Designing a minibinder against a cysteine-rich CPCC domain protein

A phenylalanine on a strand, flanked in sequence by an arginine and a glutamate, marks the binding site on this cysteine-rich CPCC domain-containing protein from Methylorubrum. A 92-residue minibinder is modelled against it. Structures and binding effects alike are predicted here, not measured.

The target sequence is: MDTDSSRADHSCPCCRCLTLDERGRFEIGPVCFWEDDGQDDRDADIVRGGPNRGLSLTEARRNYATCGAADPIDLPHVRPPTASER

The starting binder sequence is: QKLSKKESLEEIFKNLASGKGFKKSSEIYYKNGFTDSDIEDALKSYPIEELRSLAEKLSDNFKENYGKLSADDIEVSSIIKENAWRVLEELQ

Here is the predicted structure of the unmutated complex.
Amino acid sequence: MDTDSSRADHSCPCCRCLTLDERGRFEIGPVCFWEDDGQDDRDADIVRGGPNRGLSLTEARRNYATCGAADPIDLPHVRPPTASER
Amino acid sequence: QKLSKKESLEEIFKNLASGKGFKKSSEIYYKNGFTDSDIEDALKSYPIEELRSLAEKLSDNFKENYGKLSADDIEVSSIIKENAWRVLEELQ
Repeated sequence: MDTDSSRADHSCPCCRCLTLDERGRFEIGPVCFWEDDGQDDRDADIVRGGPNRGLSLTEARRNYATCGAADPIDLPHVRPPTASER
Repeated sequence: QKLSKKESLEEIFKNLASGKGFKKSSEIYYKNGFTDSDIEDALKSYPIEELRSLAEKLSDNFKENYGKLSADDIEVSSIIKENAWRVLEELQ
């Protein structure tokens, strides 16, 4: 029997790494530190004002590409993805 | 006689919101075996503005302390934080 006990089999919408157990449950991924409020491409430009404060997903994606975190203030906490998370 | 489930959860909320009670909160959590429903019920008793303040503190304190948290502390604080935001979203 193949049990799927793998955690983190969902892609974070910010860094695209497999760091989330489920989408839209406010989980913080360790690679970029985006707090997954359920945003994705359709509403990426919206600032929701929840746990990501004044960041839209679009801005978080740009920050990740530029400096390695969804919000630069979280750079001390992030880490590179593992091979399995890519 | 032990504290009620609600009273124990309120102690966890207070400790996590302070940013200093992660280990104590984990101990209380694992001792009691709370369900998501238990957590949701306790959170729904809060006025919405207090729940928002709590959810914000939970996220801020989790992020600020992340590097110092044990795996158990990460698990428990994550569960509480995630439930607080989900309940807040449902009530708005």

The target's strands present that phenylalanine, Phe26, along with Ile28, Phe33 and Glu35. Its loops add Arg25, Arg48, Gly50, Pro51 and Arg53, and Asp74, Pro76 and His77 are helical. The binder meets this surface with its fourth helix, including positions 56 to 67, and its fifth, including positions 81 to 89. Each variant is built from, and compared with, the best design so far, called the incumbent. Substitutions are always in the binder, and the residues they contact are the target's.

With the starting design as the baseline, methionine in place of Lys63 and tryptophan in place of Arg86 sharply lower predicted affinity. Lys63 packs against Ile28 and Phe33, forms a salt bridge with Glu35 and hydrogen-bonds through its backbone to His77. Arg86 rests on Phe26, near the like-charged Arg25. The variant has no reliable pose, so its contacts are unknown. Methionine keeps the lysine's length without its charge, and tryptophan adds bulk, but their effects cannot be separated.

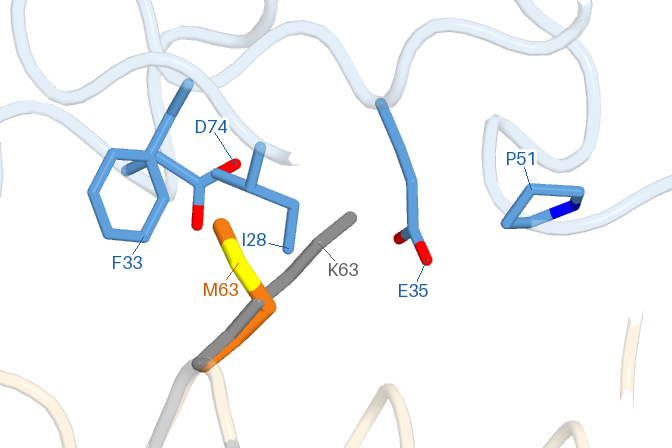
Methionine in place of Lys63 near Ile28, Phe33 and Glu35, with the variant laid onto the earlier pose, the old side chain gray, the new one orange and target residues blue. Here and below, any dashes link polar atoms that lie close in one sampled model; a bond that most other predictions lack is treated as absent in the text.

Within the binder, valine in place of Tyr66 and isoleucine in place of Trp85 greatly decrease computed affinity. Tyr66 lies against Phe33 and His77, while Trp85 covers Phe26, Gly50 and Pro51. Again no dependable pose emerges. Both substitutions trade a flat ring for a smaller, branched side chain, which probably covers less surface and is also less at home in a helix.

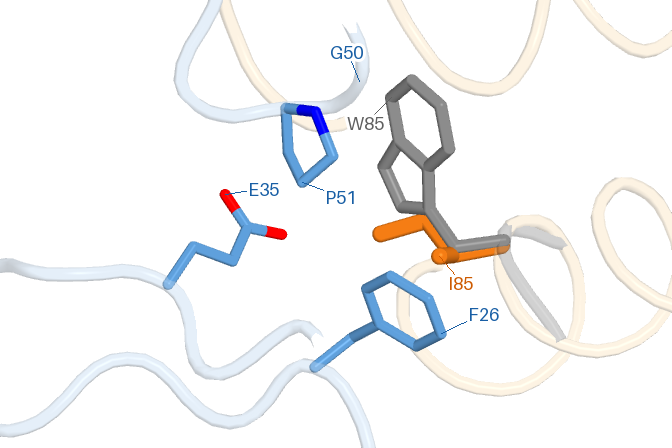
Isoleucine in place of Trp85 near Phe26, Gly50 and Pro51, with the variant laid onto the earlier pose.

Predicted binding, given glutamine in place of Trp85, drops steeply. The binder can no longer be placed with confidence, and here one substitution is responsible. Phenylalanine, glycine and proline offer surfaces well suited to a broad aromatic ring, and a flexible polar amide is presumably a poor replacement.

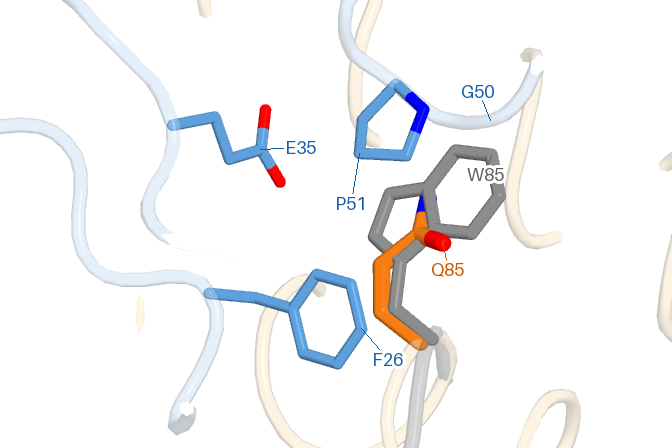
Glutamine in place of Trp85, with the target's Phe26, Gly50 and Pro51.

When you put aspartate in place of Glu64 and glutamine in place of Glu89, predicted affinity holds about steady. Position 64 has no persistent contact with either side chain. Glu89 forms a salt bridge with Arg48, whereas Gln89 packs against Phe26. The bridge appears dispensable, or the new packing offsets its loss. The starting design remains the incumbent.

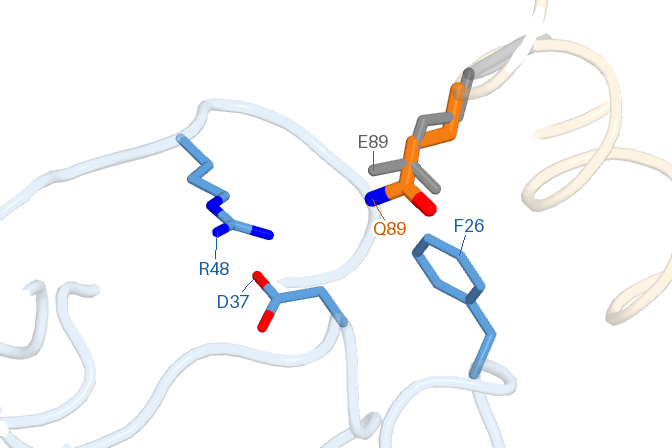
Glutamine in place of Glu89, with the target's Phe26, Asp37 and Arg48.

Bearing glutamate in place of Asp60, the binder is expected to bind with much the same strength. Asp60 forms a salt bridge with Arg53, which the longer glutamate only grazes. This ion pair seems to contribute little, as is common when water competes for both charges. The substitution is not kept.

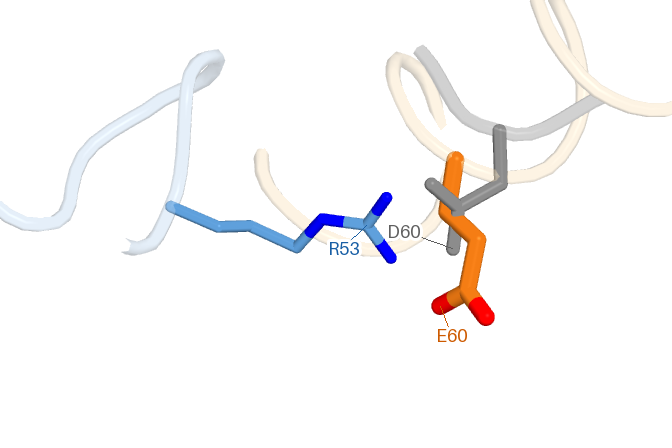
Glutamate in place of Asp60, with the target's Arg53.

Glutamate in place of Lys81 and leucine in place of Glu82, when introduced into the incumbent, shift modelled binding very unfavorably. Lys81 hydrogen-bonds to the backbone of Phe26, packs against Ile28 and Glu35, and forms a salt bridge with Glu35. Glu81 instead sets one negative charge beside another. Leu82 keeps the glutamate's contact with Phe26 and adds Arg25.

The binder also moves. Ser59 gives up its hydrogen bond to Glu35 and meets Pro51, Tyr66 reaches Ile28, and Lys63 leaves Glu35 and His77 to pair with Asp74. Repulsion from Glu35 is the likeliest cause, although the leucine may contribute.

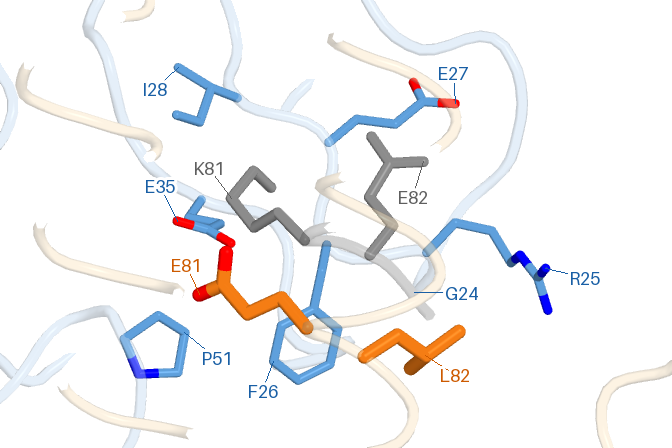
Glutamate in place of Lys81 and leucine in place of Glu82, with the target's Arg25, Phe26, Ile28 and Glu35.

Measured against the incumbent's prediction, leucine in place of Lys63 lowers computed affinity severely. No credible pose remains. Leucine could in principle pack against Ile28 and Phe33, but it cannot pair with an acid. Together with the methionine variant, this suggests that the position needs a charged tip as well as a hydrocarbon stem.

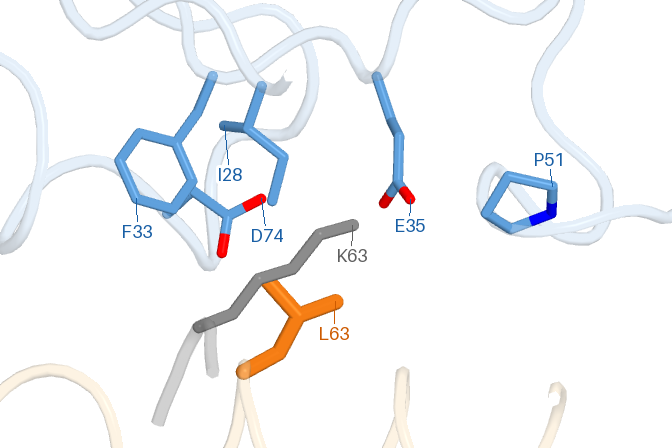
Leucine in place of Lys63, with the target's Ile28, Phe33, Glu35 and Asp74.

Within the binder, histidine in place of Asp60 and arginine in place of Glu82 decrease predicted affinity. His60 loses the bridge to Arg53 and finds no regular partner. Arg82 stays on Phe26 and also touches Glu27. Since the bridge at position 60 was weakened earlier at no evident cost, the arginine may be responsible, but the contacts do not settle this.

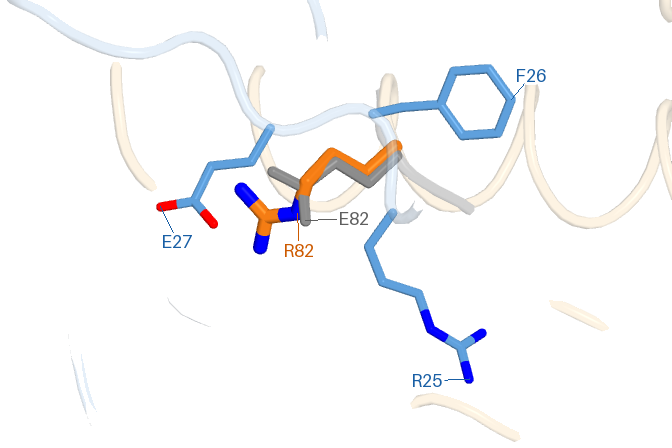
Arginine in place of Glu82, with the target's Arg25, Phe26 and Glu27.

Modelled binding, given phenylalanine in place of Trp85 and aspartate in place of Arg86, drops a long way. Phe85 still touches Phe26 and Pro51 but no longer reaches Gly50. Asp86 stays against Phe26 and removes the like-charge pairing with Arg25. The smaller ring may cover too little of the target's loop, though aspartate, a poor helix former, could share the blame.

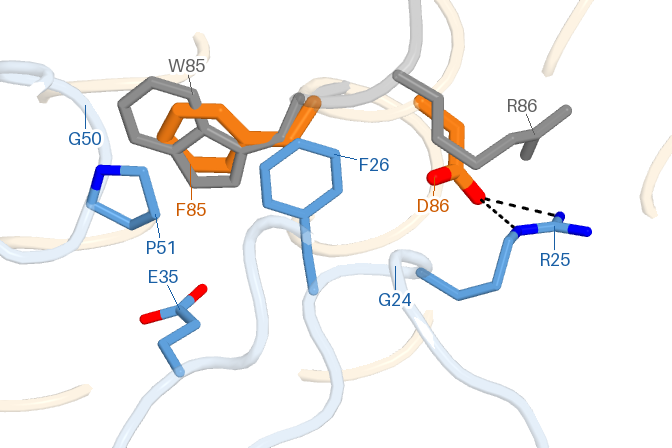
Phenylalanine in place of Trp85 and aspartate in place of Arg86, with the target's Arg25, Phe26, Gly50 and Pro51.

When you put valine in place of Lys63 and asparagine in place of Lys81, expected affinity falls heavily. The model cannot settle on a trustworthy pose. Both lysines form salt bridges with Glu35, and their short, neutral replacements would probably leave that acid without a countercharge.

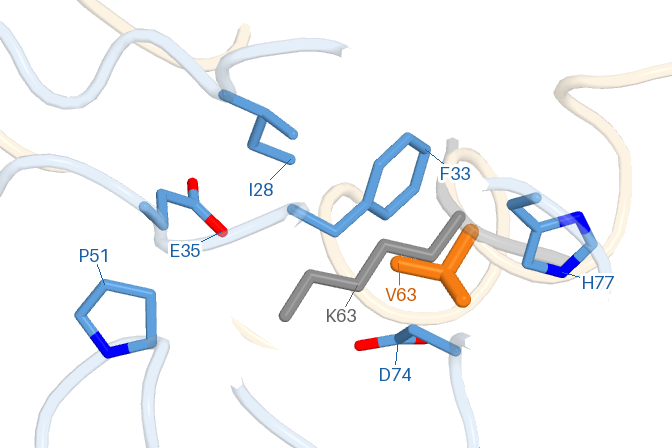
Valine in place of Lys63 near Ile28, Phe33 and Glu35, with the variant laid onto the earlier pose.

Bearing lysine in place of Glu82 and lysine in place of Trp85, the binder is predicted to bind far less strongly. It takes up a different pose, with both positions leaving Phe26. Lys82 packs against Ile28 and Phe33, pairs with Asp74 and lies near the like-charged Arg53, while Lys85 meets Ile28, Pro30 and Phe33. These new contacts evidently do not make up for the original arrangement.

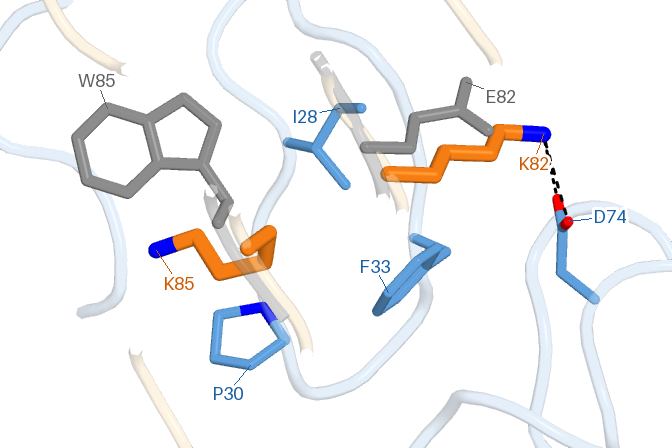
Lysines in place of Glu82 and Trp85 near Ile28, Pro30, Phe33 and Asp74, with the old binder laid onto the new pose.

Histidine in place of Glu82, when introduced into the incumbent, leaves predicted binding about where it was. His82 rests on Arg25 instead of Phe26. Elsewhere, the binder's Arg52 hydrogen-bonds to the backbone of Gly49, Glu56 meets Arg53, and Arg86 leaves Phe26. Lys63 loses its bond to His77 and exchanges Glu35 for Asp74. Position 82 thus tolerates some change, and Lys63 can apparently use either acid. The starting design is still the incumbent.

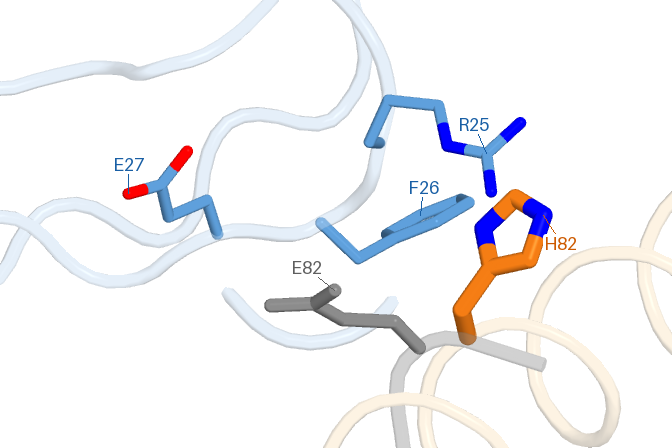
Histidine in place of Glu82, with the target's Arg25, Phe26 and Glu27.

With the incumbent as the baseline, serine in place of Asp60 and proline in place of Glu82 lower modelled affinity substantially. Ser60 loses Arg53 and makes no lasting contact, while Pro82 still touches Phe26. Proline lacks the backbone amide hydrogen that a helix uses, so strain in the fifth helix is plausible, though the contacts do not show it.

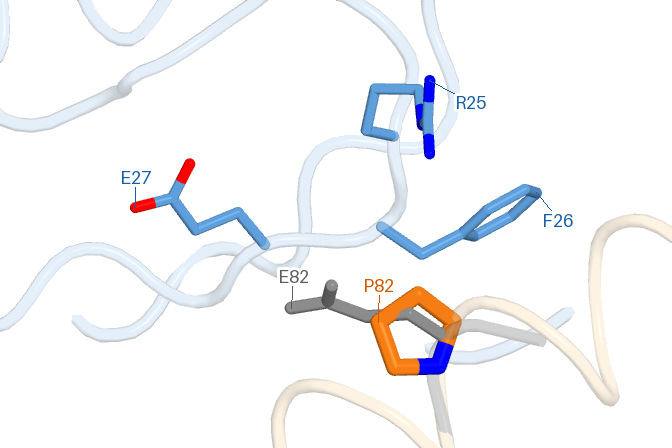
Proline in place of Glu82, with the target's Arg25, Phe26 and Glu27.

Within the binder, tryptophan in place of Glu82 and tyrosine in place of Trp85 cause a large decrease in predicted affinity. Both original residues touch Phe26, and the variant has no well-defined pose. A tryptophan one helical turn away does not appear to make up for a smaller ring at position 85, and its bulk may itself interfere.

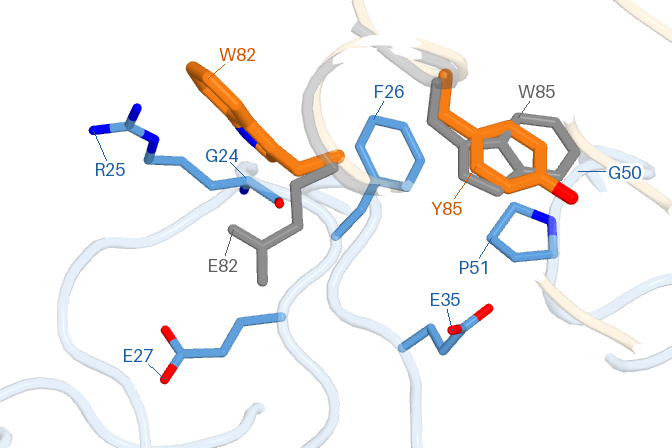
Tryptophan in place of Glu82 and tyrosine in place of Trp85, with the target's Phe26, Glu27, Gly50 and Pro51.

Computed binding, given aspartate in place of Glu82 and phenylalanine in place of Trp85, drops sharply. Both side chains facing Phe26 keep their chemical class but shrink, and the binder's placement becomes uncertain. Neither substitution is isolated, but the result fits the inference that position 85 needs the full tryptophan ring system.

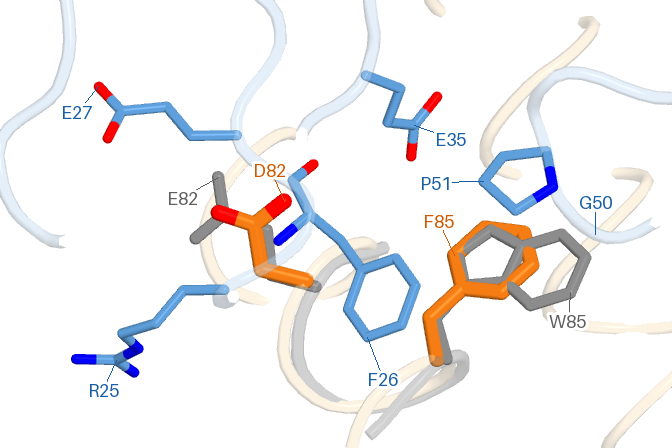
Aspartate in place of Glu82 and phenylalanine in place of Trp85, with the target's Phe26, Glu27, Gly50 and Pro51.

When you put asparagine in place of Gly67 and methionine in place of Arg86, predicted affinity rises. Gly67 has no consistent contact, whereas Asn67 hydrogen-bonds to His77 and to the backbone of Pro76. Met86 packs against both Arg25 and Phe26, without the arginine's unfavorable charge. The binder's Glu56 also gains a salt bridge with Arg53. New hydrogen bonds and relief of repulsion could both help, and their shares are unknown. This variant becomes the incumbent.

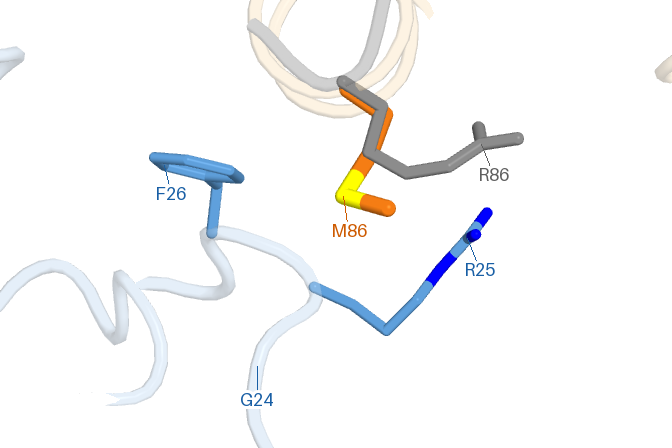
Methionine in place of Arg86, with the target's Gly24, Arg25 and Phe26.

Bearing alanine in place of Ser59 and aspartate in place of Glu89, the binder is expected to bind much less strongly than the new incumbent. Ser59 hydrogen-bonds to Glu35, but alanine only brushes Glu35 and Pro51. Asp89 retains the glutamate's contacts with Phe26 and Arg48. Elsewhere, Glu56 loses its bridge to Arg53, and Lys81 comes away from Ile28. The missing serine hydroxyl is the likelier cause, although it is not tested alone.

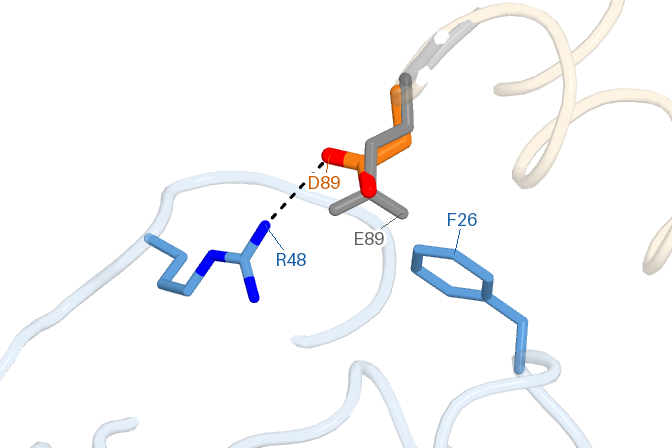
Aspartate in place of Glu89, with the target's Phe26 and Arg48.

Glutamine in place of Glu56, when introduced into the incumbent, shifts predicted binding favorably. Gln56 keeps the packing against Arg53 but gives up the salt bridge, and Lys63 gains packing against Glu35. The contacts do not fully explain the gain, though a neutral amide may cost less to strip of water than a carboxylate. This variant becomes the incumbent.

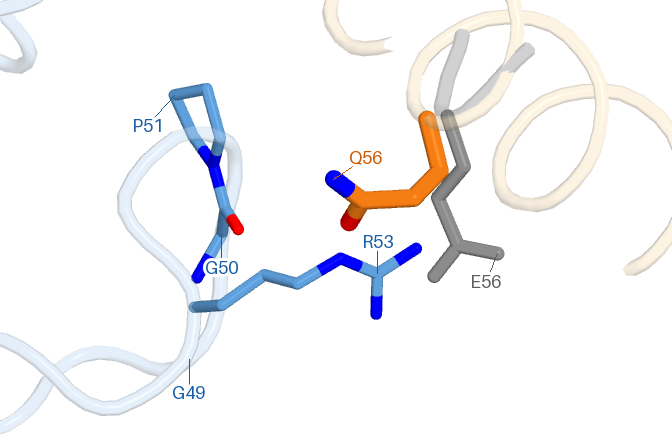
Glutamine in place of Glu56, with the target's Gly49, Gly50, Pro51 and Arg53.

The best design overall therefore carries Gln56, Asn67 and Met86. It is predicted to bind far better than the starting design, and its interface is modelled with confidence.

Its sequence is: QKLSKKESLEEIFKNLASGKGFKKSSEIYYKNGFTDSDIEDALKSYPIEELRSLAQKLSDNFKENYNKLSADDIEVSSIIKENAWMVLEELQ

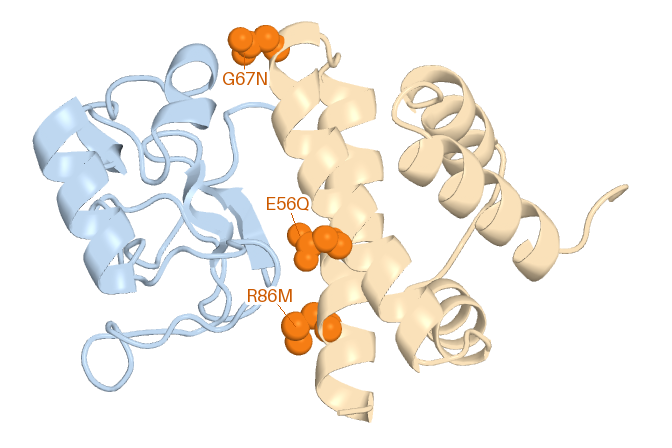
The final complex, with the target pale blue, the binder pale orange and the side chains that differ from the start as orange spheres.

The predictions favor a binder with tryptophan at position 85, spread across the target's Phe26, Gly50 and Pro51, and lysine at position 63, lying over Ile28 and Phe33 with its charge near an acid. These requirements have the firmest support, since each is tested by a single substitution. Paired substitutions also favor Lys81 and Ser59 as partners for Glu35, and Tyr66 against Phe33 and His77. Around this core, the models prefer glutamine at position 56 beside Arg53, together with asparagine at 67 to bond to Pro76 and His77 and neutral methionine at 86 against Arg25 and Phe26.

The salt bridges from binder positions 60 and 89 seem less important, and position 82 accepts histidine as well as glutamate. The predictions argue against a smaller side chain at 85, an uncharged one at 63, an acid facing Glu35 from 81 and, less directly, a proline at 82 in the fifth helix.